Side-chain changes in a minibinder for a SnoaL-like protein

Our target is a bacterial SnoaL-like domain-containing protein.

Here is its sequence: MDDYTALDPFFDVIRRGLDGLVDGDHFFDFFADDAVTEYVVTVPGYPRQVDSRAALMDLYRPYGDTIRLTGADDLRVHHDREQGVVVLEYRCHGKLVATGAPYQNRFVSIITIQDRKIVHWRDYLDSLAVVTALGS

And here is the starting design, a minibinder of 69 residues: SDFLRNLVMVAYRAFIALSRVSRLIRKIEDNPSPSDTQKEILKRLKRLKAANKKVIEEAHEIMQLYRAQ

The predicted pose of the binder on its target:
């Protein structure tokens, strides 16, 4: 029973940032089967990386048990066409599920695309955003 | 204050635990034919999830009370 709707604003901002560059109907469809996703800075409770689309889907399945996103904005797109690399800057807004407290984070995602699929994703974000929200 | 900082870290640990337990629950739920032992593990994992959520909720309430004085 897979419900990823808590991530919908994030999925939407990424779809907009990668418009015309990837194939697929849904966020996870943009990934190659063996795509590597790397968390370059600490994301609480996450591994340093996962090595497949399936592992990424497993990692994100419980997201809505802790955080529900309500919006994403401030998208900036930087495209290195020669290297096939897209850098996305964006914000996400939401709430902590347990308390209703506001949650906000800012991301830089460095995305390598080959043959219209994501093959590598490197994430940078504010590692303390959850702590800030829990203390608000 | 030192009181609030410690309390936030209590909530933070529960937040991580909640995420980890939720992942474990989903892994067991992926099995369409769970054993009786797996069914019991699932039941207890759901209790553990609820307990960690309660920790976050109570820490939040204590922080609000502390700040209001």
């Amino acid at each position: 029973m897979d419900d990823y709707t808590a991530l919908d604003p994030f999925f939407d901002v990424i779809r907009r940032g990668l418009d015309g560059l990837v194939d697929g109907d849904h966020f996870f469809d943009f990934f190659a089967d063996d795509a590597v996703t790397e968390y370059v800075v600490t994301v609480p409770g996450y591994p340093r990386q996962v090595d497949s689309r399936a592992a990424l889907m497993d990692l994100y399945r419980p997201y809505g048990d802790t955080i529900r996103l309500t919006g994403a904005d401030d998208l900036r797109v930087h495209h290195d066409r020669e290297q096939g690399v897209v850098v996305l800057e964006y914000r996400c807004h939401g709430k902590l599920v347990a308390t209703g407290a506001p949650y906000q984070n800012r991301f830089v995602s460095i995305i390598t695309i080959q043959d219209r699929k994501i093959v590598h994703w490197r994430d940078y974000l504010d590692s303390l955003a959850v702590v800030t929200a829990l203390g608000s | 204050s030192d009181f609030l900082r410690n309390l936030v870290m209590v909530a933070y640990r529960a937040f991580i635990a909640l995420s980890r337990v939720s992942r474990l629950i989903r892994k067991i739920e992926d099995n369409p034919s769970p054993s009786d032992t797996q069914k019991e593990i699932l039941k207890r994992l759901k209790r553990l999830k609820a307990a960690n959520k309660k920790v976050i909720e109570e820490a939040h309430e204590i922080m609000q009370l502390y700040r209001a004085q």

All the structures and binding outcomes that follow are computational predictions from a model, not measured results.

We begin with E57Q, in the binder's second helix. By the model, this variant is more likely to bind than the start. Glu57 rests against Ala98 in a target loop, and glutamine keeps that contact while adding a hydrogen bond to the alanine's backbone. An amide can donate a hydrogen bond where a charged carboxylate cannot, which plausibly explains the gain. E57Q is carried forward as the running best.

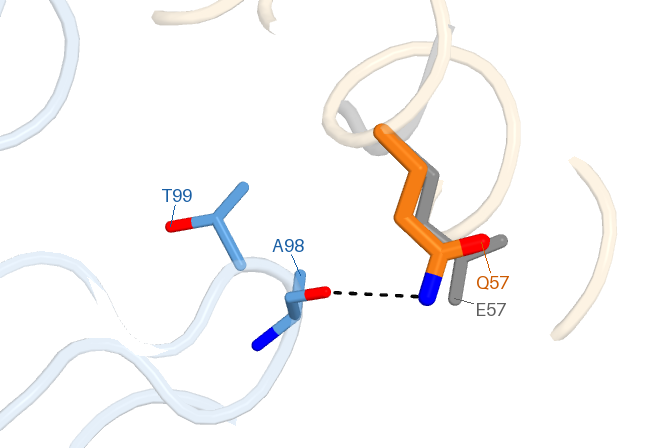
E57Q is shown with the old side chain in gray, the new one in orange, and target residues Ala98 and Thr99 in blue. Throughout, dashed lines are the polar contacts of just the one model drawn; only those that persist from model to model count as bonds in the text.

Trial 2 makes S22Q in the first helix, and the result is far inferior by the score. The binder's Ser22 sits against the target's Pro62 and Asp65 and hydrogen-bonds to the aspartate. Glutamine touches both but loses the bond. It is also considerably longer, so this spot may have room only for something small. We keep serine.

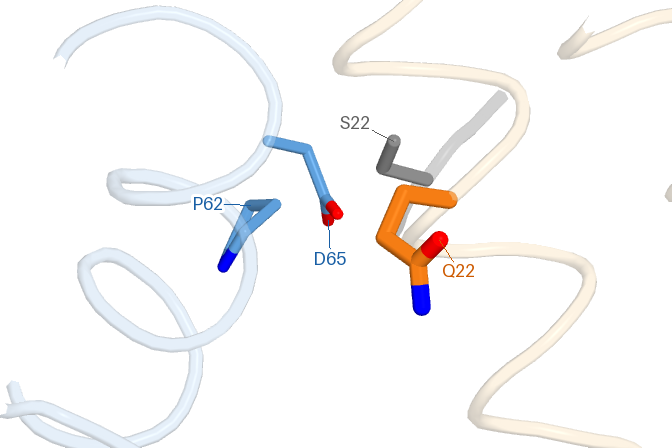
S22Q appears beside the target's Pro62 and Asp65.

Trial 3, K53R in the second helix, leaves the design about as likely to bind, by the model. Lysine and arginine both lie against the target's Ala98, and one long, positive side chain seems to serve as well as the other. The running best stays as it is.

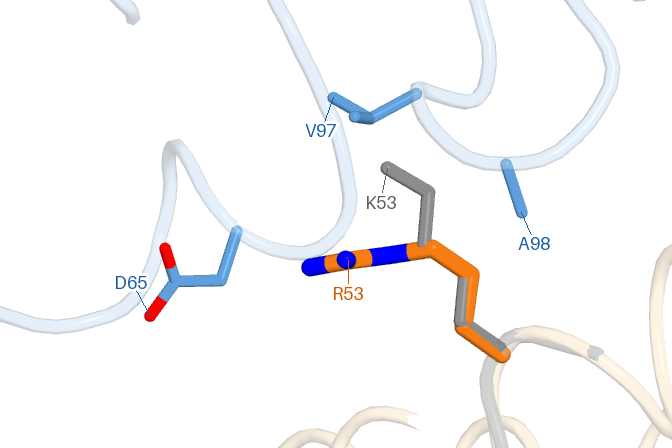
K53R is drawn with target residues Asp65, Val97 and Ala98.

In trial 4 we have R26Q, in the first helix, and the score hardly moves. The binder's Arg26 forms a salt bridge with the target's Asp65, but also puts its positive charge beside the target's Arg61. Glutamine gives up the bridge and hydrogen-bonds to Arg61 and to the target backbone at Asp58. The new bonds and the relief from repulsion may roughly offset the lost attraction. The mutation is not kept.

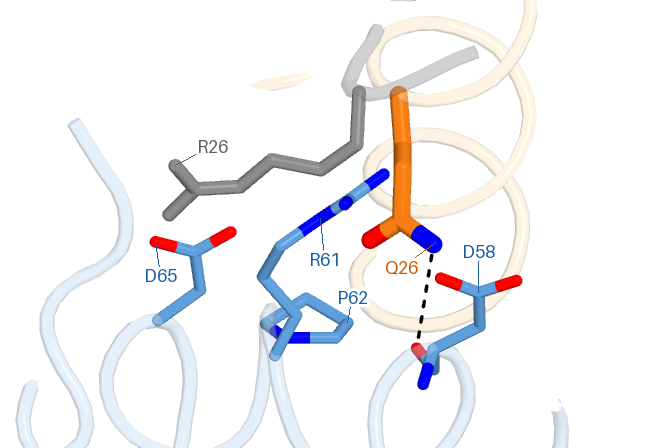
R26Q is seen with the target's Asp58, Arg61, Pro62 and Asp65.

Trial 5 places R67Y near the end of the second helix. The model rates it less likely to bind. Arg67 hydrogen-bonds to the backbone of the target's Gly135, and so does tyrosine, so the contacts do not explain the drop. Perhaps a positive charge suits this end of the target chain. Arginine stays.

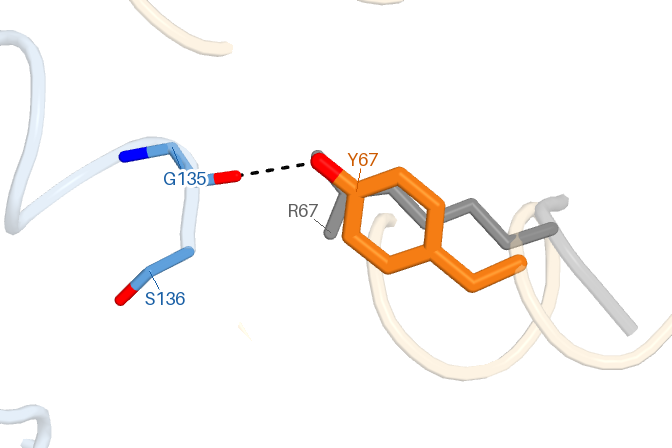
R67Y is shown next to target residues Gly135 and Ser136.

With I16V, trial 6 comes out about level by the score. This first-helix residue leans on Pro44 in a target loop, and valine still reaches the proline despite being a carbon smaller. That extra carbon apparently matters little, and the running best is unchanged.

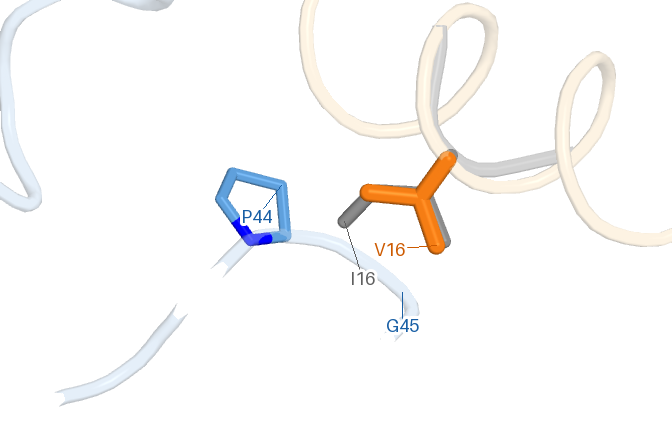
I16V appears with the target's Pro44 and Gly45.

Trial 7 changes both helices with L18M+R67L, and by the model the design is far less likely to bind. Methionine at 18 meets the target's Thr66, as leucine does. Leucine at 67 has no side-chain donor, so it loses the hydrogen bond to the target's Gly135 and finds no lasting contact. The binder's Phe15 also parts from the target's Leu134. Either mutation could be responsible, and neither is kept.

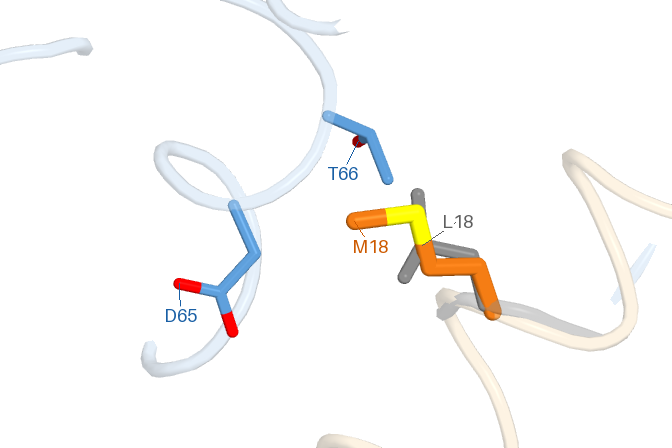
L18M is drawn beside target residues Asp65 and Thr66.

Trial 8 also changes both helices, with R23G+K53I, and it is superior by the score. Beforehand, the binder's Arg23 lies against the target's Pro62, and Lys53 against the target's Ala98. Their replacements only graze those partners. Elsewhere on the binder, Ser22 leaves Pro62 and Met63 settles against the target's Gly135. These contacts offer no clear reason for the gain, and we cannot assign it to either mutation alone. Both join E57Q in the running best.

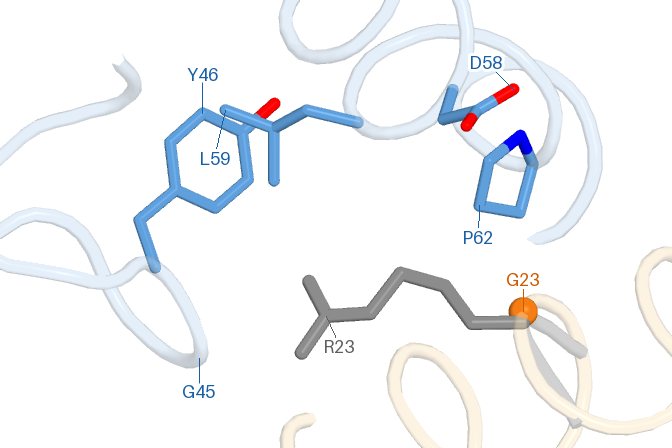
R23G is shown with target residues including Asp58, Leu59 and Pro62.

Trial 9 combines two second-helix mutations, I56S+R67T. This design is much less likely to bind, by the model. In the running best, Ile56 gives the target's Ala98 a nonpolar partner and Arg67 bonds to the target backbone at Gly135. The variant cannot be placed reliably on the target, so we have no new contacts to inspect. Short polar side chains may weaken both attachments at once. We set the pair aside.

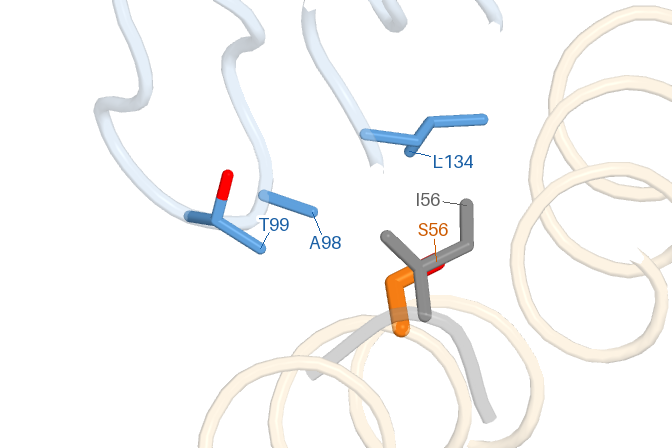
I56S is pictured with the target's Ala98, Thr99 and Leu134.

For trial 10, L18V+H60F, the score is far inferior. Valine at 18 still touches the target's Thr66, and phenylalanine, like the second-helix histidine it replaces, touches the target's Thr99. The binder's Met63 loses the target's Gly135. Valine is shorter than leucine and less comfortable in a helix, while phenylalanine lacks histidine's polar nitrogens. Either difference might matter, but the contacts do not settle it, and neither mutation goes forward.

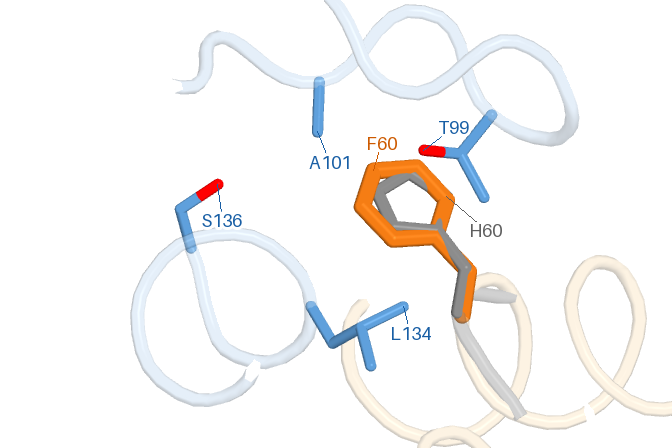
H60F appears with target residues Thr99, Ala101, Leu134 and Ser136.

Trial 11 takes us to the first helix with S22Y+R26D, which the model finds far less likely to bind. Tyrosine at 22 lies across the target's Asp65 and Thr66, without serine's hydrogen bond. Aspartate at 26 forms a salt bridge with the target's Arg61 in place of arginine's bridge to Asp65. Notice that the binder's Lys49 loses its own bridge to Asp65 as well. Stripping that aspartate of its polar partners probably costs more than the new pairing returns. The running best stands.

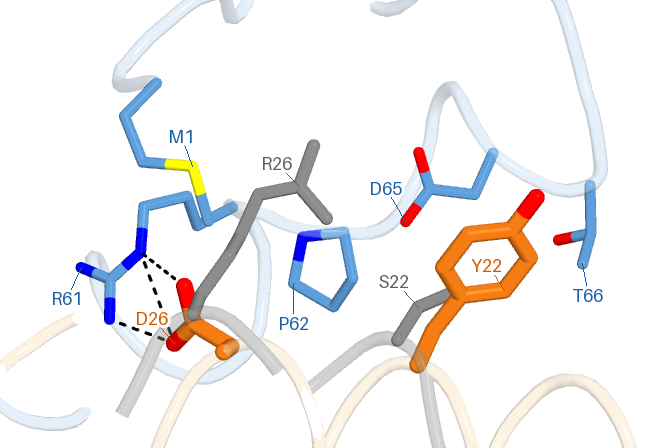
S22Y+R26D is drawn with target residues including Arg61, Pro62, Asp65 and Thr66.

Trial 12 is R26Y, and by the score it is superior. Like arginine, tyrosine lies along the target's Arg61 and Pro62, but it meets Asp65 with a hydrogen bond instead of a salt bridge. A reasonable reading is that it removes the repulsion from Arg61 while still engaging Asp65, a combination that neither glutamine nor aspartate offers. Elsewhere, the binder's Tyr12 and Ile16 pick up the target's Val130 and Gly45, respectively, and Ser22 loses its hydrogen bond to Asp65. R26Y enters the running best.

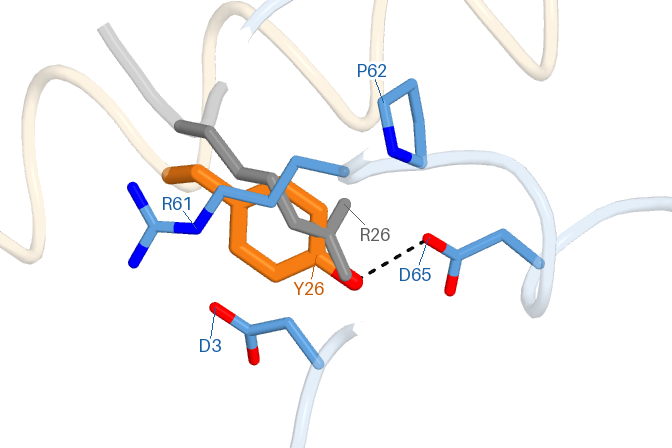
R26Y is seen with the target's Asp3, Arg61, Pro62 and Asp65.

In trial 13, Y12E in the first helix, the modelled likelihood of binding is about the same. Tyr12 touches the target's Pro44, Val130, Val131 and Leu134, and hydrogen-bonds to the proline's backbone. Glutamate keeps only Val131 and Leu134. The contacts do not tell us why so much can go at so little cost. We stay with tyrosine.

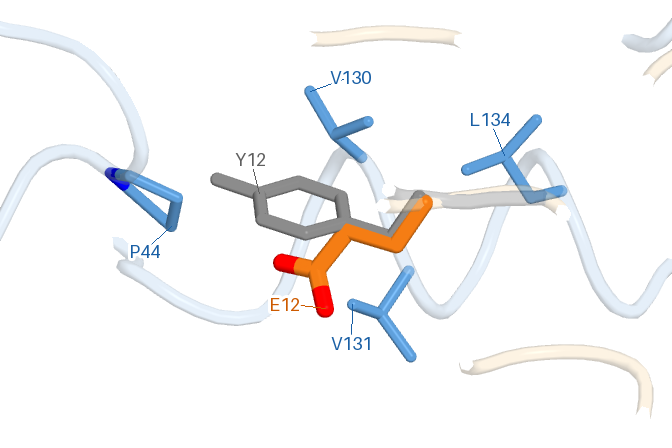
Y12E is shown with target residues Pro44, Val130, Val131 and Leu134.

Trial 14 makes S22Y on its own, and it proves far inferior by the score. Tyrosine touches the target's Asp65, as serine does, but once again the binder's Lys49 loses its contact and salt bridge there. Serine has no hydrogen bond to lose in this background, so bulk looks like the problem, a reading that fits glutamine too. Serine remains.

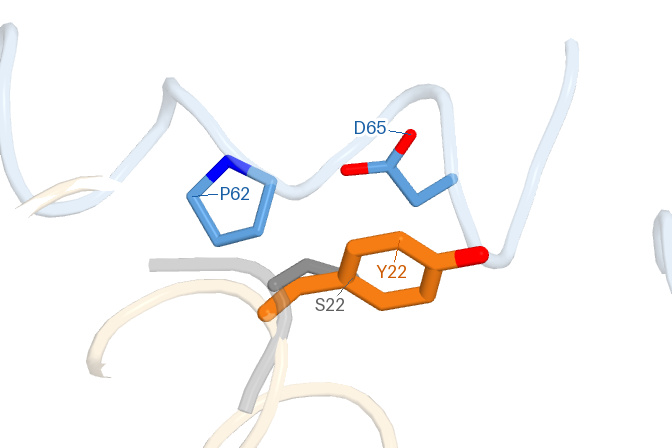
S22Y is pictured beside the target's Pro62 and Asp65.

Trial 15 brings F15V to the first helix. By the model, binding becomes far less likely. The ring of Phe15 spans the target's Thr66, Ile67, Val130 and Leu134, joining two stretches that are distant in sequence. Valine reaches only Thr66 and Leu134, and probably leaves this largely hydrophobic patch underfilled. We keep phenylalanine.

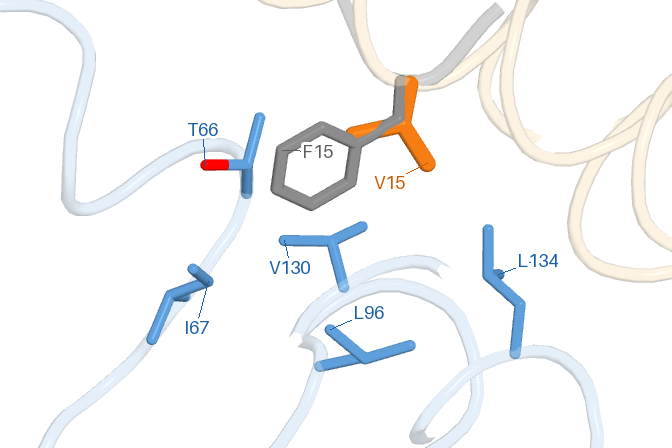
F15V appears with target residues Thr66, Ile67, Leu96, Val130 and Leu134.

Trial 16 pairs two first-helix mutations, L18R+K27R, and is inferior by the score, by a wide margin. Arginine at 18 keeps leucine's contact with the target's Thr66 and adds a hydrogen bond to the backbone of Asp65, while the binder's Lys49 stops resting against that aspartate. Arginine at 27 loses lysine's salt bridge to the target's Asp58 and finds no stable partner. Crowding near Asp65, the lost bridge, or both may be responsible. Neither mutation is kept.

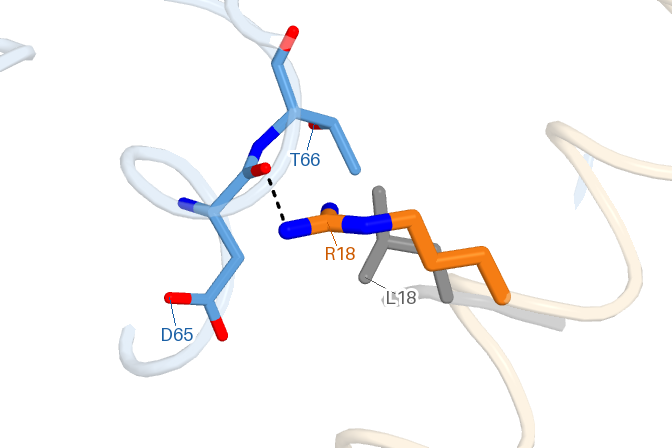
L18R is drawn next to the target's Asp65 and Thr66.

The best design overall therefore carries R23G+R26Y+K53I+E57Q. It is far superior to the start by the score, and its interface is predicted with confidence.

Here is its sequence: SDFLRNLVMVAYRAFIALSRVSGLIYKIEDNPSPSDTQKEILKRLKRLKAANIKVIQEAHEIMQLYRAQ

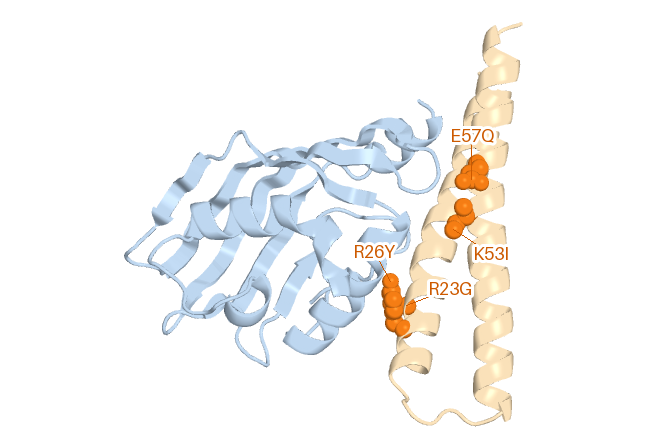
The whole final complex is shown with the target in pale blue, the binder in pale orange, and the side chains that differ from the start as orange spheres.

So what does this target want from a binder? The predictions favor a large hydrophobic side chain at binder position 15, where phenylalanine covers the target's Thr66, Ile67, Val130 and Leu134. Around the target's Asp65, they favor a small residue at 22, room for the binder's Lys49 to form its salt bridge, and tyrosine at 26, which reaches the aspartate without setting a positive charge beside the target's Arg61. Along the second helix, they prefer glutamine at 57 and arginine at 67, which hydrogen-bond to the target backbone at Ala98 and Gly135.

Gly23 and Ile53 in the binder are favored as a pair, with their separate effects unknown. Its Leu18, Lys27, Ile56 and His60 seem worth keeping, though the evidence comes only from double mutations, while positions 12 and 16 tolerate the substitutions tried. What the predictions advise against is adding bulk at 22, shrinking the side chain at 15, replacing the arginine at 67, and leaving the target's Asp65 without its polar partners.